A binder at this site faced a problem of mixed chemistry. The target, a HEAT repeat domain-containing protein from Bradyrhizobium, presented a mostly helical surface where leucines, alanines and other nonpolar residues lay beside glutamates, arginines and a lysine. Nonpolar groups favor being covered, whereas charged groups are costly to shield from water unless they find a partner. All structures and binding outcomes described here came from computation, not measurement.

Target sequence: MGKLNDADERVRCSALHTLACDRCKEGACKPEEGEVLPKAIRLLARDPDAHVRAMAIEVVGQFVHTNALAAAAVSAAQQDDENSTVRKKAGWYVPGGPIYRRTKPRLGTIGAEQSR

Starting minibinder sequence: SLGENLENFTIEDAAAINKALVKYANEEVAGIFMTVLKINSGKATEEGFKNFSKKQLRRAIKALEKIIEKAELPEKVEKILRFAIKIIKKVLAQ

Computed backbone of the complex, before any changes:
Amino acid sequence: MGKLNDADERVRCSALHTLACDRCKEGACKPEEGEVLPKAIRLLARDPDAHVRAMAIEVVGQFVHTNALAAAAVSAAQQDDENSTVRKKAGWYVPGGPIYRRTKPRLGTIGAEQSR
Amino acid sequence: SLGENLENFTIEDAAAINKALVKYANEEVAGIFMTVLKINSGKATEEGFKNFSKKQLRRAIKALEKIIEKAELPEKVEKILRFAIKIIKKVLAQ
């Protein structure tokens, strides 16, 4: 928890990577949405380091189908982030994006599929 | 559901809320607000507040009230925040 507030961007990025990993071993529960997602949204919106913001997208992106604030956060990053890599990555997770479509529970949009 | 149609707000409404939470509040308040969203959508019960103390809930109410006062929000967005305050107060009155 304190690692997301560490002064070192590499510590913050590593903490986000751990949170983004959905390879929960032996069915270990994902961290509570109410604790994880607000921190990730704040990092995506405010972190000065583009690598941290890019990793925050992977955490926020886990919730884009079920949380409107998550969807809004990645959409804002796609449109407004100063870093082109962050904008591109956010585009994968926004509604209509290729990762969004691949992960959508049963309501995917036809014809806009990224994968071939 | 008990209140406003939180699931029907637009991307613009959600973006305004995100901006206000980042500017005027913190992750504790944002987490409590997101718990309200889950309860309203039927994805959680009031037990979802088990990770938050009554002191944290009271702080969240004050922060949300400050947002309503200071962030010139559209009326629809303000109503969403007031609904969240109502739910949190209901939990505190338990």

In the starting model, the binder's A14, I17 and N18 in helix 1 and F33, M34 and L37 in helix 2 surrounded target L69. Nearby, binder F9 and I11 covered target A68, A71 and A72. Binder E27 formed salt bridges with target K39 and R42, and binder K38 paired with target E33. Each mutant was made from, and compared with, the best design up to that point, called the working design.

## Mutant 1: positions 11, 22 and 27

I11→V and V22→D in helix 1, with E27→D in helix 2, were predicted to be harmless, performing about as well as the starting design. The smaller V11 kept contact with target A72 but gave up A71. D22 gained a salt bridge with target R46 while losing the backbone hydrogen bond to R42. D27, shorter than glutamate, still paired with target R42 but no longer with K39. Gains and losses may have cancelled, and the starting sequence remained the working design.

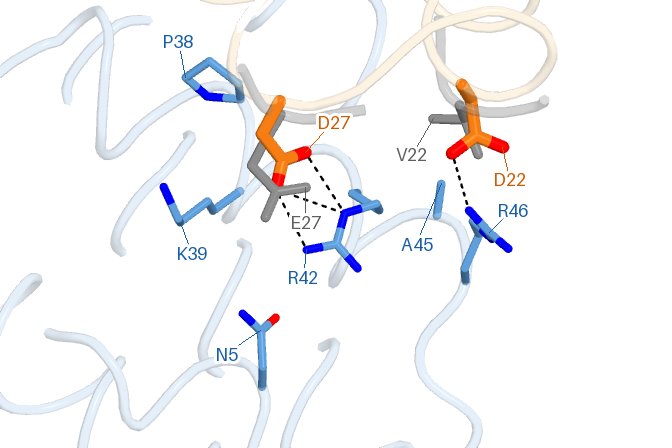
E27→D and V22→D near target K39, R42 and R46, with old side chains in gray, new ones in orange and target residues in blue. Only one of the repeated predictions is pictured each time, with dashes for its possible hydrogen bonds; some don't hold up in repeat predictions, and the text doesn't count them.

## Mutant 2: position 21

L21→Y, in helix 1, was predicted to destabilize the complex severely. L21 had hydrogen-bonded to target R42 through its backbone, and with tyrosine there the binder could not be placed reliably. Tyrosine has the same backbone groups, so the likelier problem was a bulky ring disturbing the packing around this helix. It was not kept.

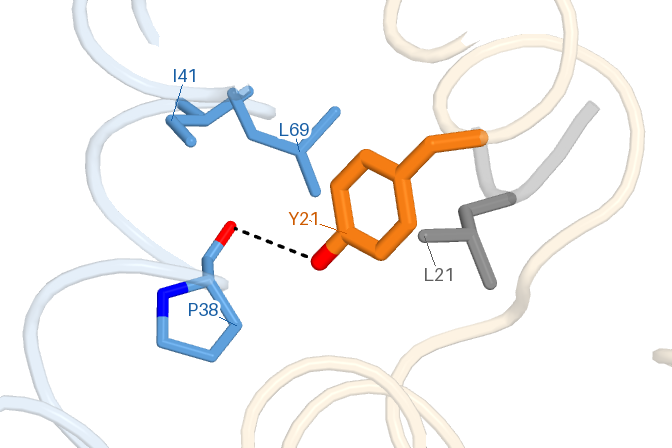
L21→Y with target P38, I41 and L69.

## Mutant 3: position 38

With K38→V in helix 2, the binder outperformed the working design in silico. The lysine's salt bridge to target E33 gave way to packing by valine, while K43, in a binder loop, took over the charge pairing with E33. Binder M34 also gained contact with target G34, although binder E27 and A30 eased away from target P38.

Removing a salt bridge therefore did not strand the target's charge. A plausible reading is that the compact valine let the helix settle differently while another lysine served the glutamate. V38 entered the working design.

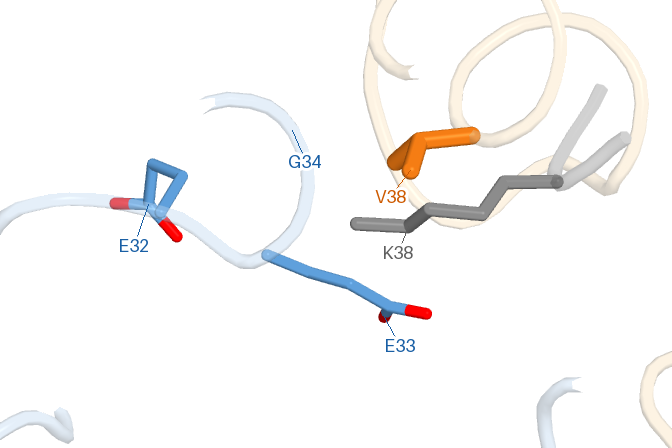
K38→V beside target E32, E33 and G34.

## Mutant 4: positions 18, 26 and 30

N18→M in helix 1, N26→P in the following loop and A30→Q in helix 2 together underperformed badly in silico. N18 had rested against target I41 and L69 and hydrogen-bonded to the L69 backbone, whereas binder N26 and A30 only grazed target R42 and P38, respectively. No dependable binding arrangement emerged. Methionine could not replace the amide's hydrogen bond, but proline's rigidity or glutamine's bulk could also have been responsible. All were discarded.

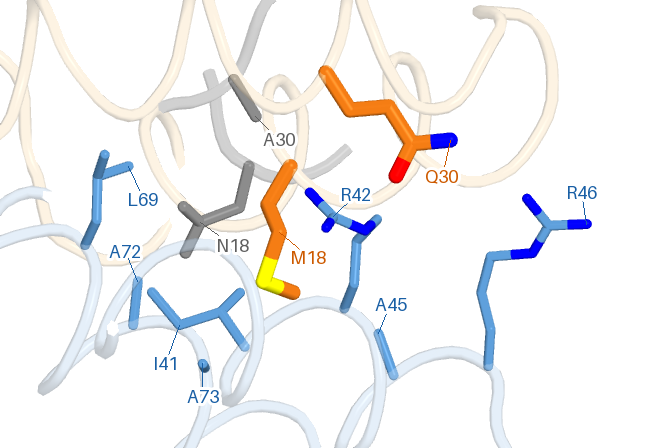
N18→M and A30→Q amid target I41, R42, L69 and A72.

## Mutant 5: positions 14, 25 and 27

A large predicted destabilization followed A14→T in helix 1, A25→L in the loop and E27→P in helix 2. Previously, A14 had sat against target A68 and L69, the A25 backbone had hydrogen-bonded to target R42, and E27 had engaged target N5 and K39. The mutant's position on the target was uncertain. Threonine and leucine may have crowded spaces suited to alanine, and proline removed a carboxylate while constraining the backbone. These effects could not be separated, and the working design stood.

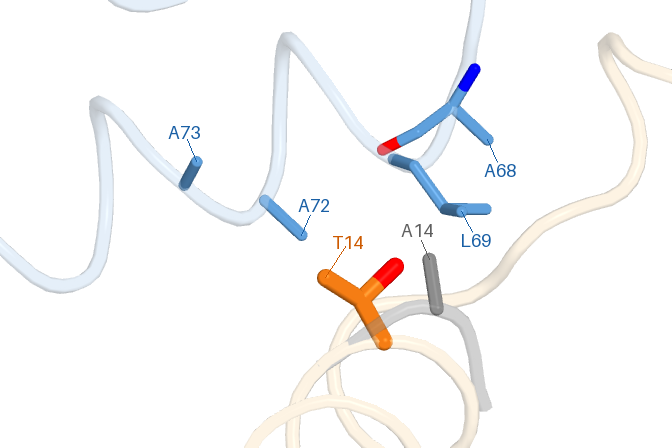
A14→T near target A68, L69 and A72, with the mutant laid onto the earlier design's pose.

## Mutant 6: position 30

On its own, A30→M in helix 2 was predicted to be very harmful. Alanine had only brushed target P38, and methionine packed against both P38 and I41. Elsewhere, however, binder M34 lost target G34, and binder K43 lost its salt bridge to target E33 and its hydrogen bond to the T66 backbone. The longer side chain may have acted as a wedge, gaining local contact while shifting the rest of the helix. A30 was retained.

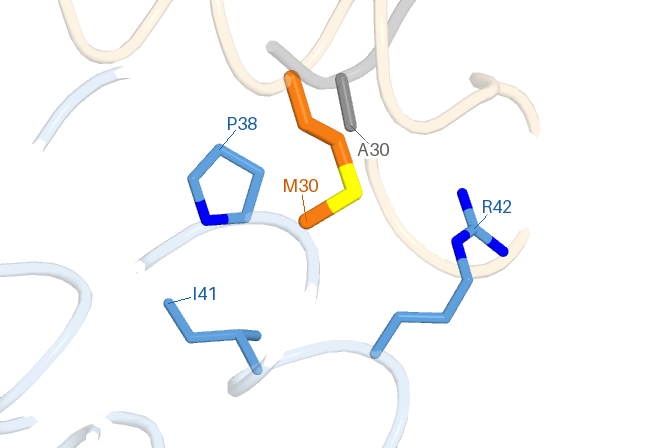
A30→M next to target P38, I41 and R42.

## Mutant 7: position 3

The mutant carrying G3→A, in the binder's N-terminal loop, underperformed by a wide margin in silico. Neither residue made lasting contact with the target, so the contacts did not explain the result. Glycine permits backbone angles that alanine disfavors, which might have mattered to the loop. G3 stayed.

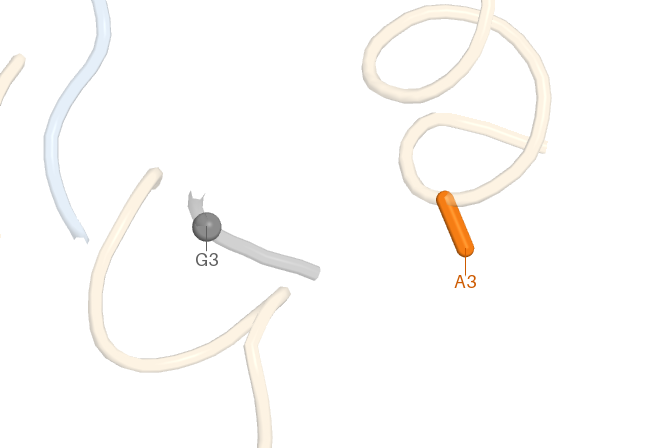
G3→A with the old binder laid onto the new pose and no target residue close enough to be drawn.

## Mutant 8: position 18

N18→L, in helix 1, was predicted to destabilize the complex greatly. Asparagine had combined packing on target I41 and L69 with a hydrogen bond to the L69 backbone, and the leucine version had no convincing docked structure. Leucine is fairly close in size and might seem suited to such nonpolar neighbors, but it cannot hydrogen-bond through its side chain. This isolated change suggested that the amide helped position the binder, consistent with mutant 4. N18 was kept.

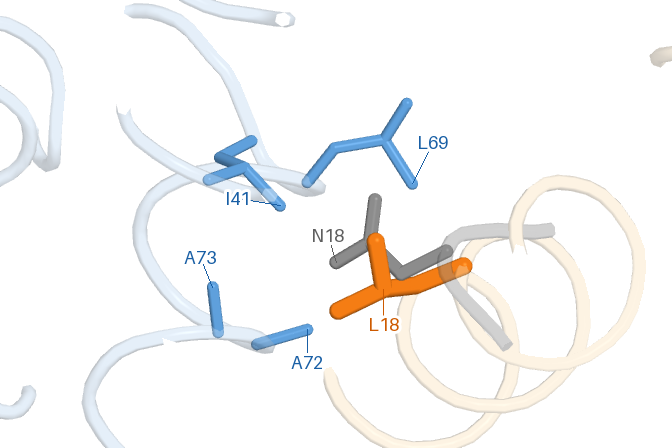
N18→L among target I41, L69, A72 and A73.

## Mutant 9: positions 6, 30 and 31

L6→F in the N-terminal loop, combined with A30→V and G31→N in helix 2, was predicted to be strongly harmful. L6 had no persistent target contact, A30 lightly touched target P38, and G31 skimmed target G34 and P38. After all three were enlarged, the complex could not be modelled with confidence. Slight contact need not mean spare room, since small residues may be what lets helices approach closely. That reading fitted mutant 6, though no single substitution could be blamed here. None was adopted.

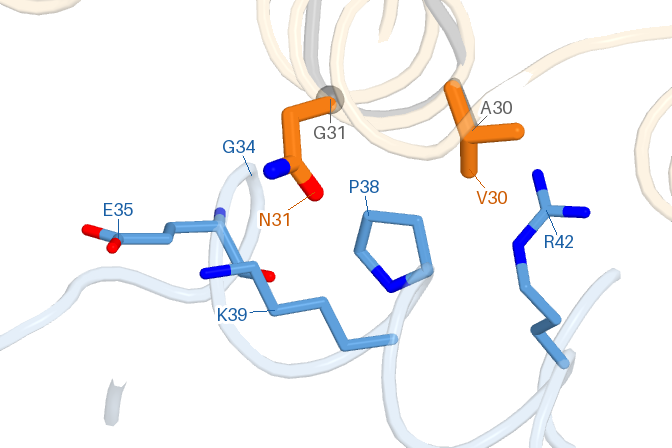
G31→N and A30→V facing target G34, E35 and P38, with the mutant laid onto the earlier design's pose.

## Mutant 10: position 51

N51→R, in a binder loop, was predicted to stabilize the complex. Asparagine had made no regular contact, but arginine reached the target, hydrogen-bonding to the G34 backbone and lying against E35. Its length and hydrogen-bond donors probably let it extend the interface without crowding the center. A positive charge may also have suited this acidic edge, although no salt bridge with E35 appeared. R51 joined V38 in the working design.

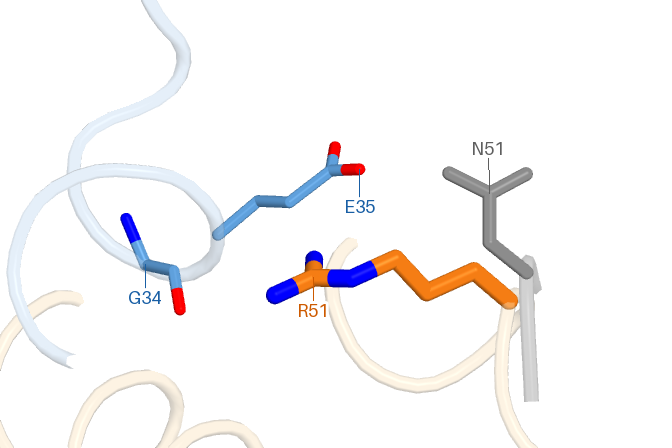
N51→R beside target G34 and E35.

## Mutant 11: positions 22, 33 and 34

Introducing V22→Y in helix 1 with F33→W and M34→Y in helix 2 was predicted to be highly destabilizing. V22 had contacted target R42, A45 and R46, F33 had leaned on target L69, and M34 had spanned target G34, L37, P38 and L69. The model gave no trustworthy placement for the mutant. Larger, rigid rings may have overfilled the interface, particularly where flexible methionine had fitted around several neighbors. The set was dropped without revealing which ring mattered most.

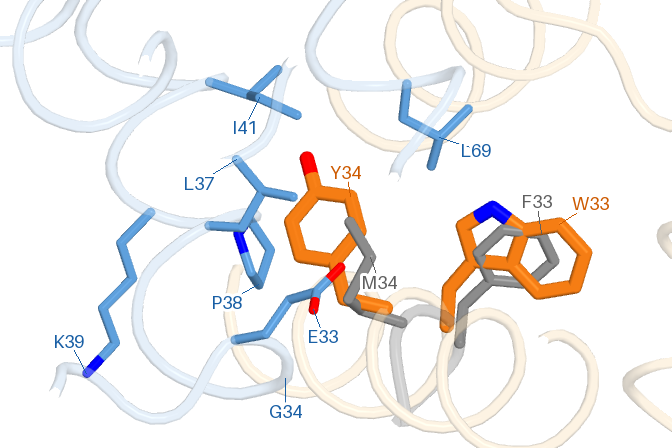
M34→Y and F33→W near target L37, P38 and L69, with the mutant laid onto the earlier design's pose.

## Mutant 12: positions 15, 21 and 35

A15→I and L21→M in helix 1, plus T35→I in helix 2, fell far short of the working design in silico. The original residues had made only glancing contact with target A72, R42 and G34, respectively, yet the mutant lacked a well-defined bound position. Those contacts explained little. Isoleucine may have been too bulky opposite alanine or glycine, or replacing L21 may again have disturbed the helix's packing. The working design was unchanged.

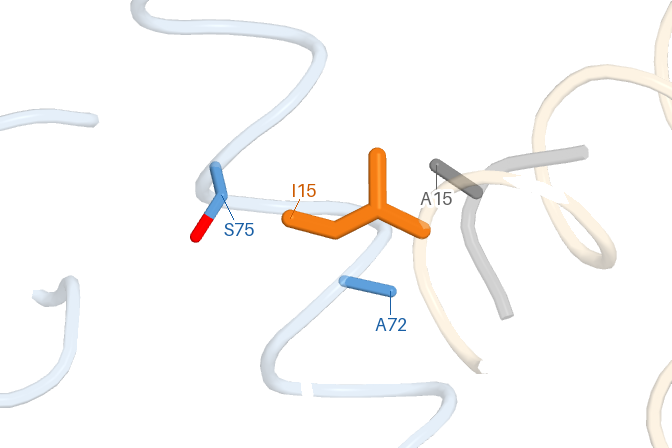
A15→I alongside target A72 and S75.

## Mutant 13: position 41

S41→Q, in helix 2, was predicted to be harmless, with no clear benefit. Serine had no sustained target contact, while glutamine just reached target T66 and N67, and binder K43 gained packing on T66. A flexible polar residue at this margin could probably remain in water, costing and contributing little. The working design kept S41.

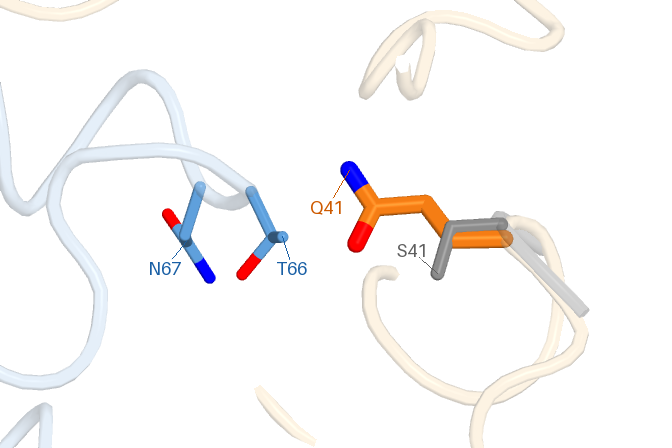
S41→Q near target T66 and N67.

## Mutant 14: positions 9, 22 and 37

Together, F9→M in the N-terminal loop, V22→L in helix 1 and L37→V in helix 2 were predicted to be helpful. M9 covered target A68 as phenylalanine had. Position 22 lost its backbone hydrogen bonds to target R42 and R46, but leucine packed on R42 as well as A45 and R46. The shorter V37 made only light contact with target N67 and L69, where leucine had packed on L69, and binder K43 gained a hydrogen bond to target T66.

Arginine has a hydrocarbon stem beneath its charged tip, which could explain how leucine fitted this basic patch. The gain could not be assigned to one substitution, and all three passed into the working design.

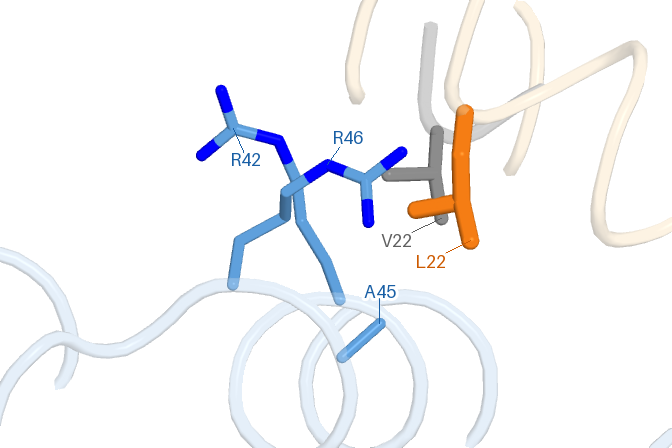
V22→L against target R42, A45 and R46.

## Mutant 15: positions 30, 34 and 38

A30→Q, M34→L and V38→K, all in helix 2, were predicted to do substantial harm. Q30 went beyond alanine's light touch, packing on target P38 and R42 and hydrogen-bonding to R42. L34 kept target L37, P38 and L69 but lost G34. K38 restored its salt bridge to target E33, while binder K43 stopped packing there. Binder E27 exchanged packing on target K39 for a salt bridge and gained contact with R42, and binder L22 lost target R46.

New polar bonds thus did not guarantee a better prediction. Enlarging position 30 and undoing K38→V were both plausible causes, given mutants 6 and 3, while M34→L was never tested alone. The combination was set aside.

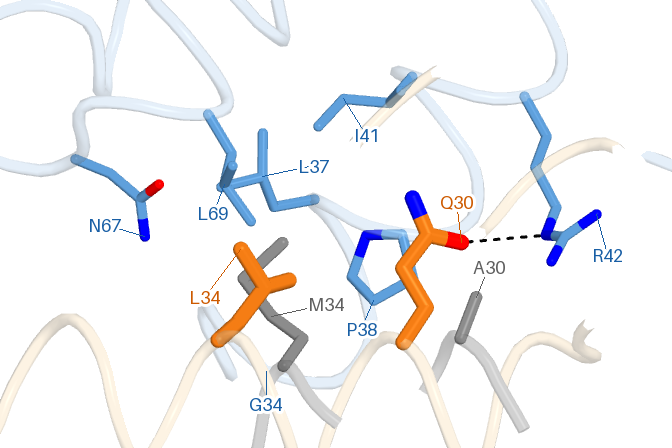
M34→L and A30→Q with target G34, L37, P38, R42 and L69.

## Mutant 16: position 33

In silico, F33→H in helix 2 underperformed severely. Phenylalanine had packed on target L69, and the histidine mutant yielded no credible complex. Histidine is also aromatic, but it is smaller and more polar, so it probably made a poor partner for leucine and may have weakened the binder's own core. F33 remained.

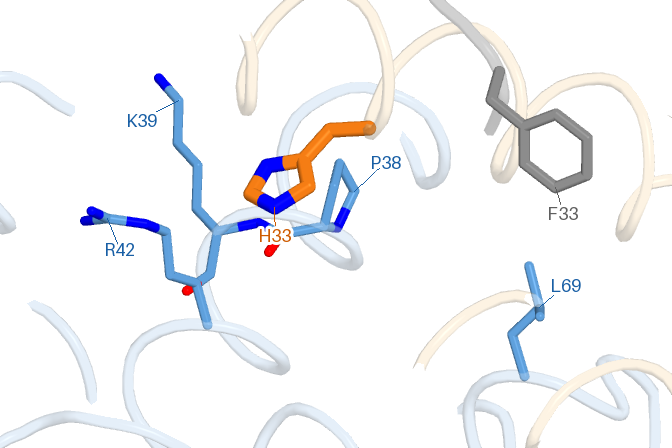
F33→H near target P38 and L69, with the mutant laid onto the earlier design's pose.

## Mutant 17: positions 18, 27 and 33

N18→F in helix 1, with E27→Q and F33→L in helix 2, was predicted to destabilize the complex sharply. N18 and F33 had both contacted target L69, and E27 had lain against target K39. How the mutant would dock was left unresolved. It lacked the amide at 18, the charge at 27 and the ring at 33, any of which might have mattered, though earlier single substitutions pointed to positions 18 and 33. It was not carried forward.

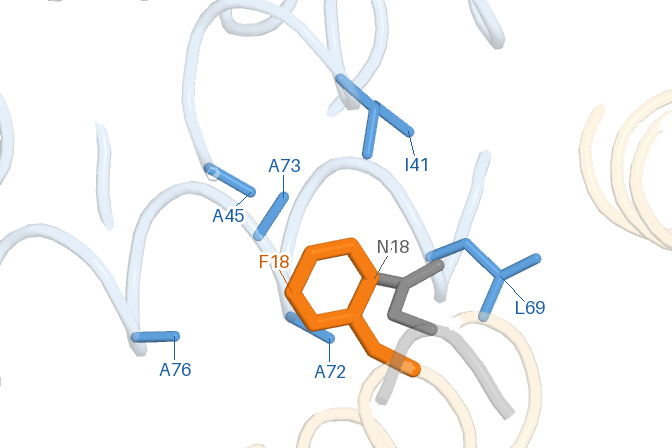
N18→F among target I41, L69, A72 and A73.

## What the predictions favored

The best design was mutant 14, carrying F9→M, V22→L, L37→V, K38→V and N51→R. It far outperformed the starting design in silico, and its interface was modelled with confidence.

Final sequence: SLGENLENMTIEDAAAINKALLKYANEEVAGIFMTVVVINSGKATEEGFKRFSKKQLRRAIKALEKIIEKAELPEKVEKILRFAIKIIKKVLAQ

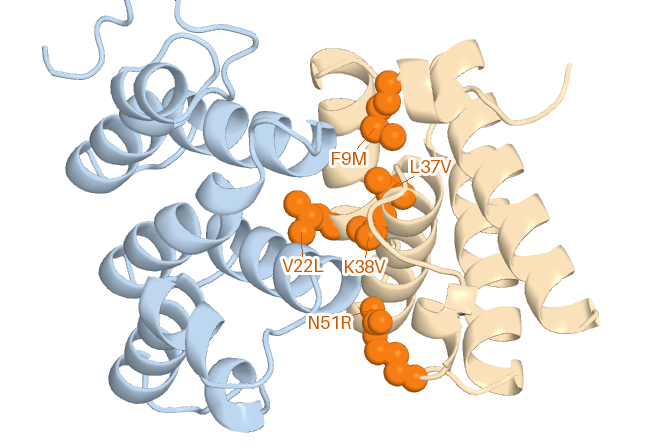
The final complex, with the target in pale blue, the binder in pale orange and side chains that differ from the start as orange spheres.

The predictions favored a close nonpolar fit around target L69, supplied by binder A14, I17, F33 and M34, with the amide of N18 bonding to the L69 backbone. Binder M9 and I11 extended this cover over target A68, A71, A72 and P95. Binder L22 lay across target R42, A45 and R46, a patch that also tolerated aspartate in one combination, and binder E27 rested on target K39. At the acidic edge, the models preferred compact V38 against target E33, with long, positive side chains in the binder's loops: K43 for target E33 and T66, and R51 for target G34 and E35.

The predictions argued against a nonpolar replacement for binder N18, histidine at 33, tyrosine at 21, added bulk at 30 and, for unclear reasons, alanine in place of G3. They favored keeping the snug center intact, with a small residue facing target P38, and adding reach at the rim.